Client: The target is putative paraquat-inducible protein A from Sphingomonadaceae, possibly a single domain of it: MSFPNETLDAAHRHSANHKAELERSEVCGCFFCEKAFAVKDIAEWVDDESGTALCPRCGVDAVIGSASGFPVADAKFIGAMRERWFN

The starting nanobody, numbered sequentially like the target, is: QVQLVESGGGLVQAGGSLRLSCAASGSISNIYLMGWYRQAPGKQRELVAAISIYGVILYADSVKGRFTISRDNAKNTVYLQMNSLKPGDTAVYYCNLRDRYRRYRDGYWGQGTQVTVSS

In silico complex, binder last:
């Protein structure tokens, strides 16, 4: 039902400086607006060390790609991430 | 350096209304999320409402239908209209602003404004 905090914290580390990982990802998820999308839909990137995506739906830097190994399309997982990082 | 100026708090009777404002000034660019959190004595800080740069809004379940968040991008200001206030809404309300250059931090926080709802 719920995810351990350690899992949600590990996933959060994949939400920044992650352009290469996102480019290998079949699907990306946003843990603010909870929408899923393909990497090609990402229009804006923060110009930082390795690139950080802004969600194409809401503009928040809360994107995780499936290549991270986390279940980014799973509504329960994305909802838990939203609760931990935006509540 | 960014400064947040919060206003609109105070004492109000249950059922009343207040409007909170938070104006951001300083070296601000690329703001992507603005919002309000609150903390009552002895409780954890909790999200009240947030609004993204693209206008996507998140409300806490406890305030849906009673509170409305909005923003004025020209003034870098976020508002919280609080209607049908209940004693349980009593808390210090904090403005939070996140920009694209502070991804390793929680962003910027105001000093807080007290809202007290009496029965």
């Amino acid at each position: 039902m719920s995810f351990p905090n350690e899992t949600l914290d590990a996933a959060h580390r994949h939400s920044a400086n992650h352009k290469a990982e996102l480019e290998r990802s079949e699907v990306c998820g946003c843990f603010f607006c909870e929408k899923a999308f393909a990497v090609k839909d990402i229009a804006e990137w923060v110009d930082d060390e390795s690139g950080t995506a802004l969600c194409p739906r809401c503009g928040v830097d809360a994107v995780i790609g499936s290549a991270s190994g986390f279940p980014v399309a799973d509504a329960k997982f994305i909802g838990a991430m939203r609760e931990r990082w935006f509540n | 350096q960014v400064q947040l100026v919060e206003s609109g708090g105070g004492l109000v009777q249950a059922g009343g209304s207040l409007r909170l404002s938070c104006a951001a000034s300083g070296s601000i660019s690329n703001i992507y999320l603005m919002g309000w959190y609150r903390q009552a004595p002895g409780k954890q800080r909790e999200l009240v409402a947030a609004i993204s740069i693209y206008g996507v809004i998140l409300y806490a379940d406890s305030v849906k239908g009673r509170f409305t968040i909005s923003r004025d991008n020209a003034k870098n200001t976020v508002y919280l209209q609080m209607n049908s206030l209940k004693p349980g809404d009593t808390a210090v309300y904090y403005c939070n602003l996140r920009d694209r250059y502070r991804r390793y931090r929680d962003g910027y926080w105001g000093q807080g404004t007290q809202v007290t709802v009496s029965s």

Consultant: All structures and binding effects here are computed estimates, and none has been tested by experiment.

Client: The first variant combines Y32W in CDR1, S52Y and L58P in CDR2, and R103K in CDR3. Y32 hydrogen-bonds to target D61, S52 to the backbone of target C58, L58 rests on target F32 and R82, and R103 grazes target A16 and N17. Will it engage the target more strongly?

Consultant: No, far less strongly by prediction, and no reliable binding arrangement emerges. Tyrosine may crowd serine's space and proline may distort the strand, but their effects cannot be separated.

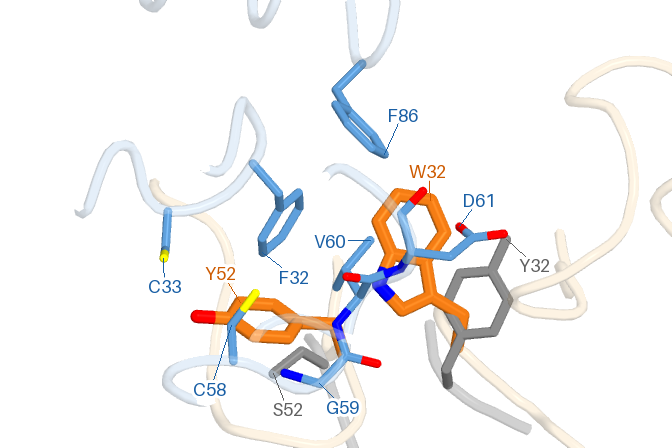
Y32W and S52Y overlaid on the earlier pose near target F32, C58 and D61, with old side chains gray, new ones orange and target residues blue. Throughout, dashed lines are the polar contacts of just the one model drawn; a bond that most other predictions lack is treated as absent in the text.

Client: Would S52V, I53D, Y54F and R98I likely compromise the hold? S52 bonds to target C58, I53 touches target G59, Y54 hydrogen-bonds to target E44, and R98 leans on target F86.

Consultant: Yes, severely, the prediction says, leaving the placement uncertain. Valine and phenylalanine lack the hydroxyls that make those bonds, which may contribute.

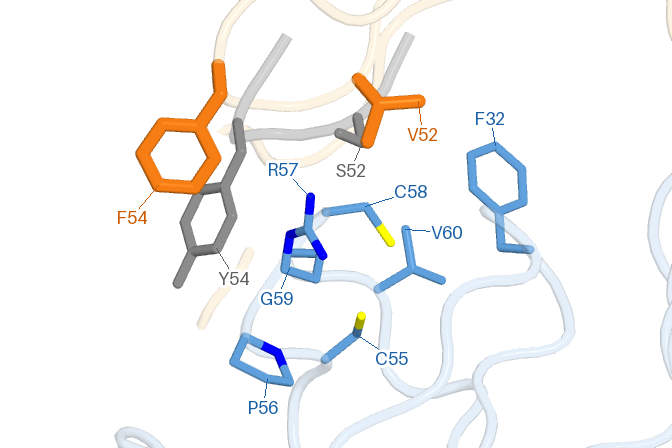
Y54F and S52V beside target F32 and the C55 to V60 loop.

Client: Should Y32T, S52V and R100M go into affinity maturation? Y32 covers target V60 and D61, S52 meets target C58, and R100 lies against target V46.

Consultant: No; they seem to undermine modelled binding badly, with no dependable complex. Each variant so far replaces S52, making its lost hydrogen bond a suspect.

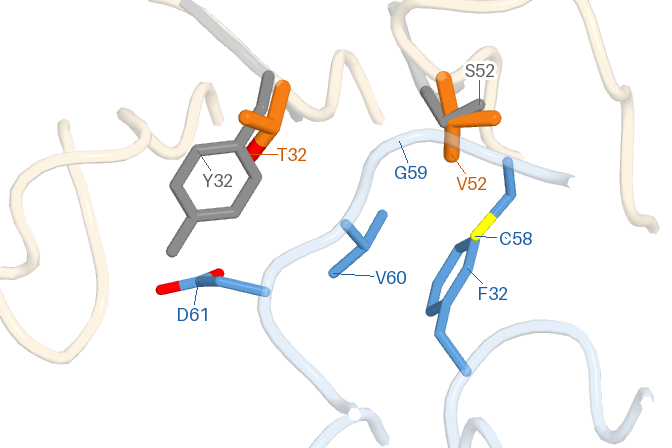
S52V and Y32T near target C58, V60 and D61.

Client: What's the binding verdict on L33H, Y54S and R100Y? L33 sits against target F32 and F86, Y54 against target P56, C58 and G59, and R100 against target V46.

Consultant: Unfavorable: much weaker predicted binding and an unresolved position, even with S52 intact. Polar histidine may suit those phenylalanines poorly, while serine gives up the ring's surface.

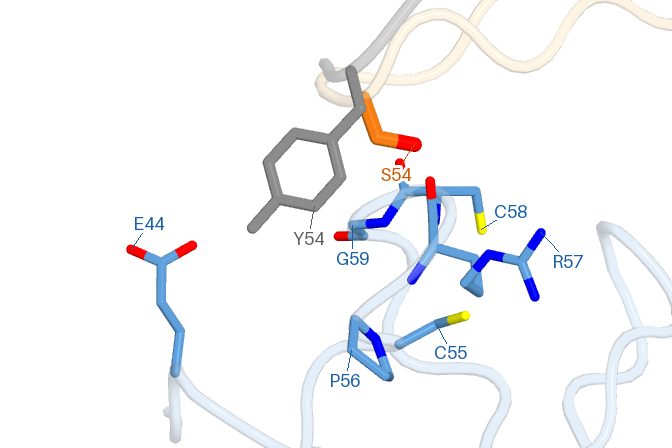
Y54S overlaid on the earlier pose beside target E44 and C55 to G59.

Client: Hypothetically, would Y54W and Y104N make binding worse or better? Y54 bonds to target E44 and lines the target's C58 loop; Y104 has no lasting contact.

Consultant: Worse, as modelled. W54 touches target E44, C58 and G59 but loses the hydrogen bond and the contact with target P56. N104 brushes target H12 and W85, and R103 gains a salt bridge to target D61. The larger ring may fit the loop less well.

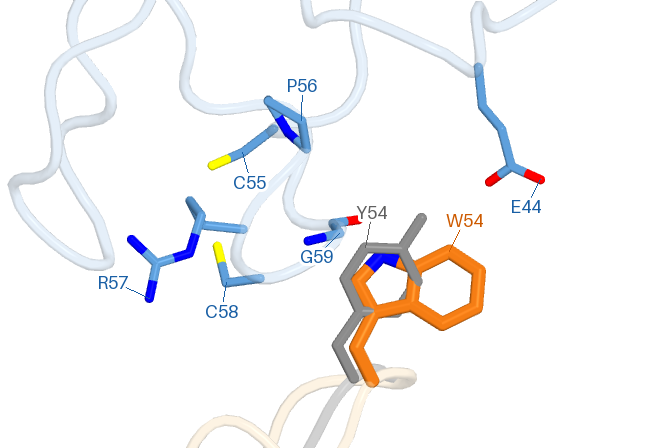
Y54W beside target E44, P56, C58 and G59.

Client: Will I53T and V56H strengthen engagement? I53 touches target G59, and V56 touches target C58.

Consultant: No, weaker binding is expected. H56 still meets target C58, but T53 loses steady contact, and S52 and R98 stop packing against target C58 and F86, respectively. This stretch of CDR2 may prefer nonpolar side chains.

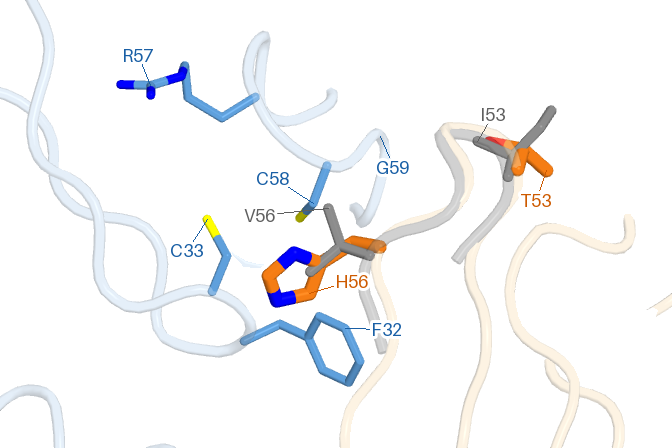
V56H and I53T near target R57, C58 and G59.

Client: Would A50Y, S52W, R100W and R103Y likely loosen the hold? A50 faces target F32, S52 bonds to target C58, R100 touches target V46, and R103 skims target A16 and N17.

Consultant: Yes, drastically in the prediction, which finds no convincing fit. Large rings replacing alanine and serine plausibly keep the surfaces apart.

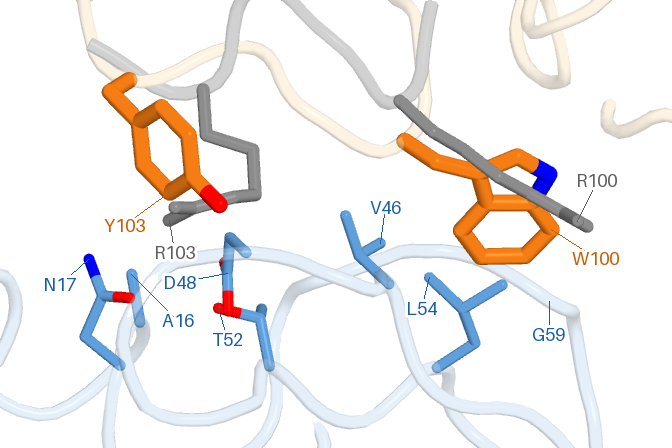
R103Y and R100W overlaid on the earlier pose near target A16, N17 and V46.

Client: Should S52K and R103G go into maturation? S52 bonds to the backbone of target C58, while R103 only just reaches the target.

Consultant: No; predicted binding falls sharply, and the placement is unreliable. Since R103 contributes little contact, the likelier cause is a long, charged lysine in serine's small space.

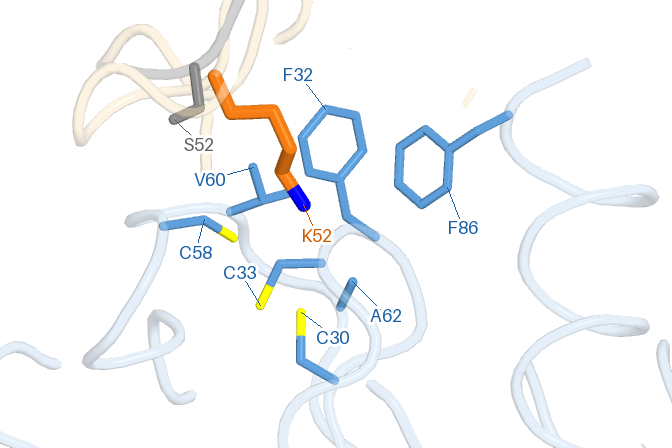
S52K overlaid on the earlier pose near target F32, C33 and C58.

Client: What's the verdict on Y54G and R100K? Y54 bonds to target E44 and covers the target's C58 loop, and R100 touches target V46.

Consultant: Unfavorable: weaker computed binding. G54 makes a backbone-to-backbone hydrogen bond with target C58, and K100 still touches target V46. That bond probably cannot replace a side chain's packing, though lysine may share the cost.

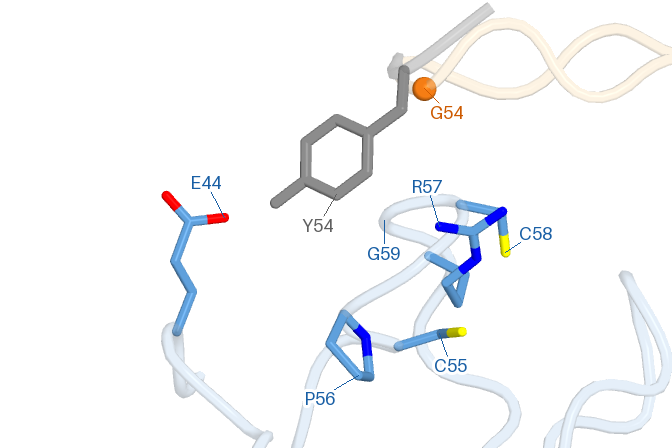
Y54G beside target E44 and C55 to G59.

Client: Hypothetically, would Y32Q and L58K bind worse or better? Y32 lies on target V60 and D61, bonding to the latter, and L58 on target F32 and R82.

Consultant: Better, by prediction, so this becomes the current lead. Q32 keeps the packing and bonds to the backbone of target D61. K58 touches target F32 and C33 and forms a salt bridge with target E34, though it nears the like-charged target R82. Either new polar interaction could be helping.

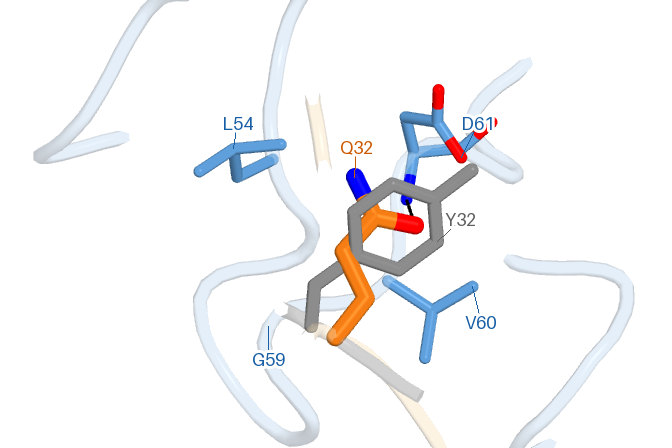
Y32Q beside target V60 and D61.

Client: Will I28T, Y54L and Y101L let that lead engage more strongly? Y54 bonds to target E44 and lies along target P56 to G59; I28 and Y101 make no steady contact.

Consultant: Yes, more strongly in the model, and all are carried into the current lead. L54 packs against target R57, C58 and G59, so the bond to target E44 appears dispensable. T28 and L101 make no steady contact either, but R102 now hydrogen-bonds to target S15, while R105 approaches the like-charged target R84. Leucine's fit or a shift in CDR3 could explain the gain.

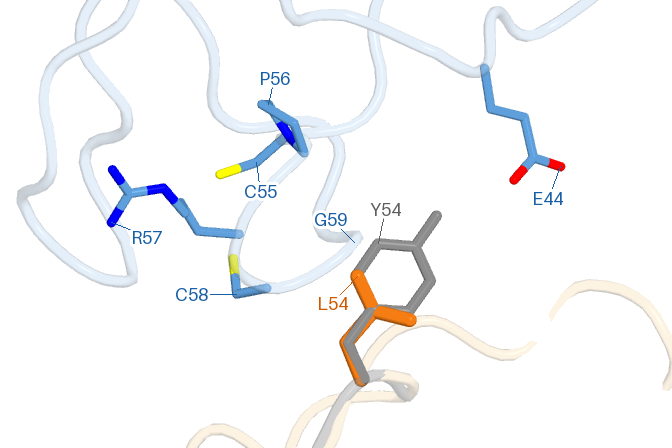
Y54L beside target E44, R57, C58 and G59.

Client: Would L33Y, L54H, D99H and R105I likely compromise the hold? L33 touches target F32, V60 and F86, L54 the target's C58 loop, and R105 target W85; D99 has no regular partner.

Consultant: Yes, a large loss is predicted. H54 bonds to target E44 and the loop's backbone, but Y33 retains only target F86, and H99 and I105 have no stable contact. Framework Y37 also loses target F86 and N87. Disrupted packing around the target's end may outweigh the new bonds.

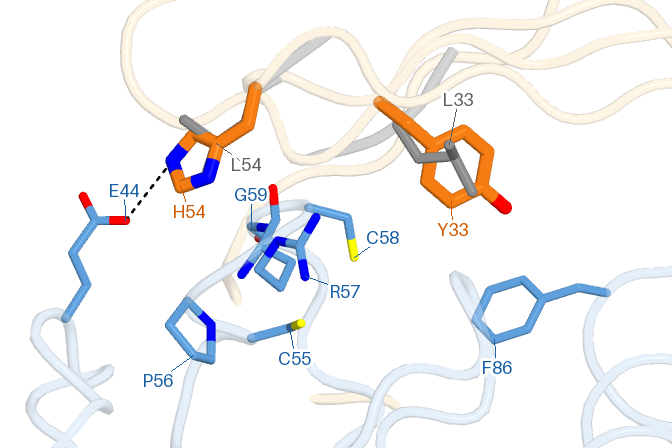
L54H and L33Y near target E44, C58 and F86.

Client: Should I53P, L54N and R100T go into maturation? I53 and L54 line the target's C58 loop, and R100 touches target V46 and L54 and pairs with target E44.

Consultant: No; they seem to undermine predicted binding greatly. P53 still touches target G59, and N54 bonds to the loop's backbone, but T100 keeps only target V46. Q32 loses target D61, and Y37 its bond to target F86. Losing the salt bridge and constraining CDR2 with proline may both matter.

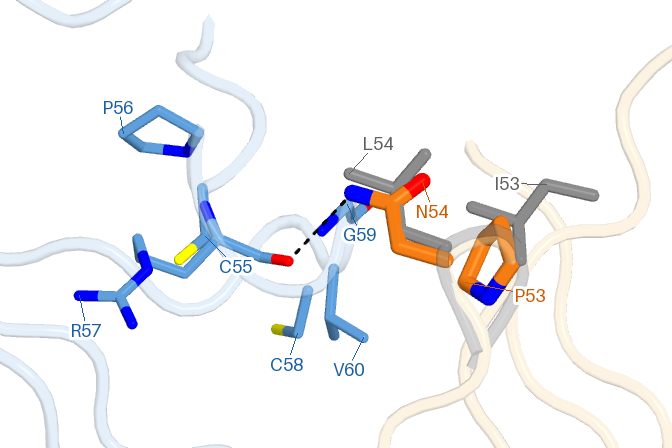
L54N and I53P beside target C55 to V60.

Client: What's the verdict on N30G, K58L, R103S and Y104L? K58 touches target F32 and C33 and pairs with target E34 near target R82; the others have no consistent contact.

Consultant: Favorable: stronger predicted binding, making this the current lead. The restored L58 rests on target F32 and R82, L104 packs against target R84 and W85, S103 grazes target W85, and G30 stays clear. R100 trades target E44 for salt bridges with target D48 and D61, and the backbone of L101 bonds to target H12, though Q32 and R98 each give up an interaction. CDR3 seems better seated, but no single edit can take the credit.

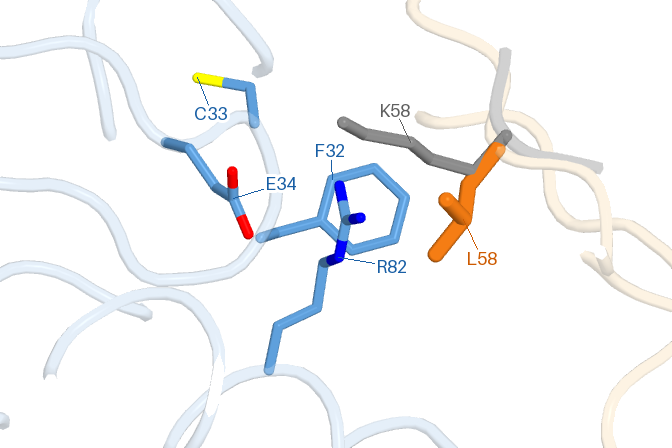
K58L near target F32, C33, E34 and R82.

Client: Hypothetically, would L54R and L104Y be worse or better? L54 lines target R57 to G59, and L104 lies on target R84 and W85.

Consultant: Much worse, as computed. R54 gains a salt bridge with target E44, and Y104 touches target H12, W85 and F86. However, R100 loses its salt bridges and L101 its bond to target H12. The returning tyrosine may displace CDR3, or arginine may sit poorly beside target R57.

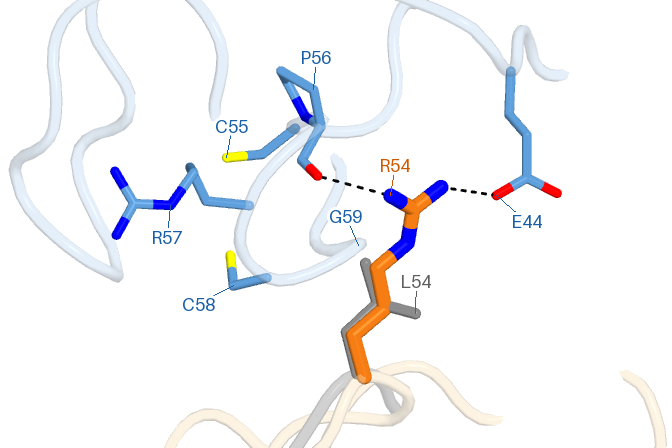
L54R beside target E44, P56 and R57.

Client: Will S52N, I53Y, L58S and R98Q strengthen engagement? S52 and R98 bond to the backbones of target C58 and W85, respectively; I53 touches target G59, and L58 target F32 and R82.

Consultant: No, far weaker binding is expected, with no trustworthy arrangement. Even asparagine may be too large at 52, and serine at 58 removes nonpolar surface.

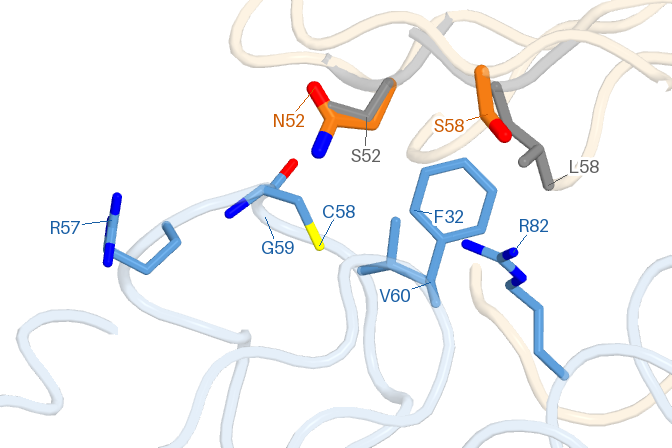
S52N and L58S overlaid on the earlier pose near target F32, C58 and R82.

Client: Would Q32N and L33F likely compromise the hold? Q32 covers target V60 and bonds to the backbone of target D61; L33 touches target F32 and F86.

Consultant: Unlikely; the predicted hold stays about the same, and the current lead stands. N32 bonds to target G59 and D61, and F33 keeps both aromatic neighbors. R100 swaps target D48 and D61 for E44, L101 loses its bond to target H12, and R98 regains target F86. These exchanges may balance out.

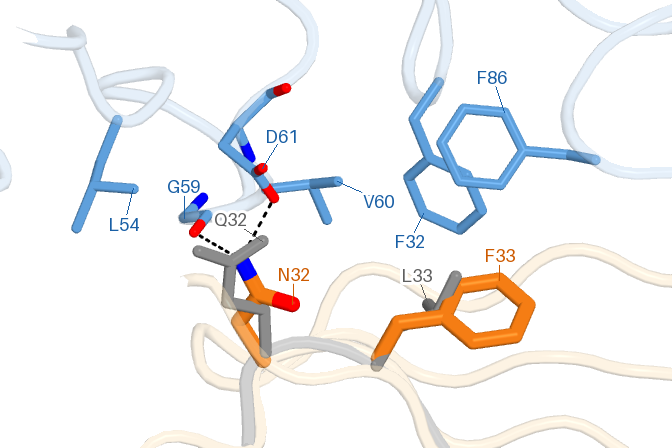
Q32N and L33F near target F32, G59, D61 and F86.

Client: Should L54H, V56I and R100H go into maturation? L54 and V56 both touch target C58, and R100 touches target V46 and pairs with target D48 and D61.

Consultant: No; modelled binding drops steeply. H54 again bonds to target E44 and the loop's backbone, and I56 adds target R57. But H100 keeps only target V46, and L101 loses target H12 and F31. Shorter, mostly neutral histidine is probably a poor substitute for arginine among these acidic residues.

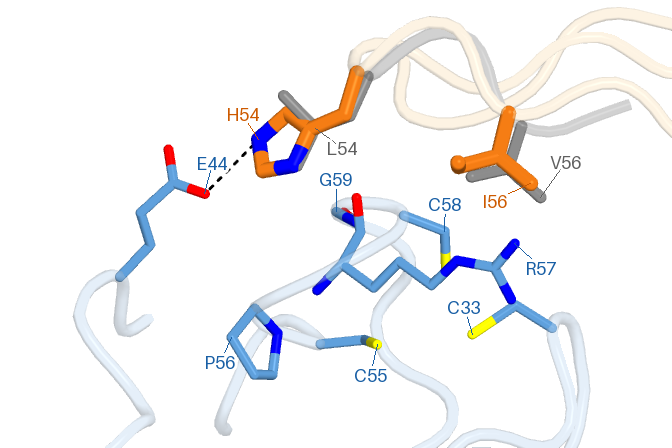
L54H and V56I near target E44, R57 and C58.

Client: Which design comes out best, and what does this target want?

Consultant: The current lead, carrying I28T, N30G, Y32Q, Y54L, Y101L, R103S and Y104L, has a confidently modelled interface and is predicted to bind far better than the start: QVQLVESGGGLVQAGGSLRLSCAASGSTSGIQLMGWYRQAPGKQRELVAAISILGVILYADSVKGRFTISRDNAKNTVYLQMNSLKPGDTAVYYCNLRDRLRSLRDGYWGQGTQVTVSS

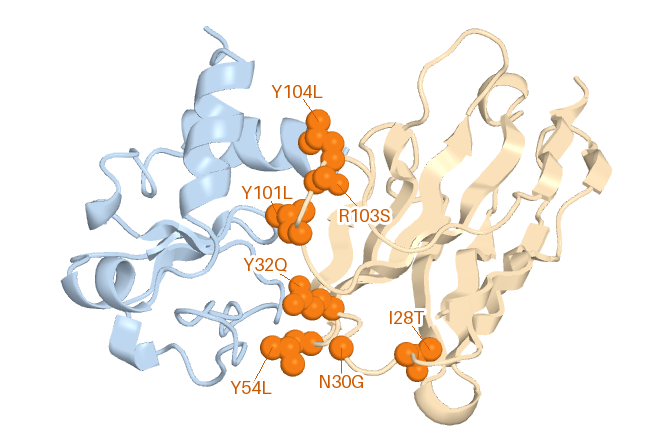
The final complex, with the target pale blue, the binder pale orange and side chains that differ from the start as orange spheres.

The predictions favor a close fit along the target's C58 loop: small, hydrogen-bonding S52, with nonpolar I53, L54 and V56. Q32 bonds to target D61, and asparagine appears tolerated there. A50, L33 and L58 supply nonpolar surface for target F32, with L33 also meeting target F86.

In CDR3, they favor positively charged R100 near target D48 and D61, and leucines at 101 and 104 against the target helix carrying W85, with L101 also reaching target H12 and F31. Y37, L47, R98 and R105 hydrogen-bond to the target's end, W85 to N87.

They argue against enlarging S52, replacing R100, adding proline to CDR2, or swapping L54 for polar residues, whose extra bonds never come with a predicted gain. Because the edits always come in groups, these preferences remain inferences.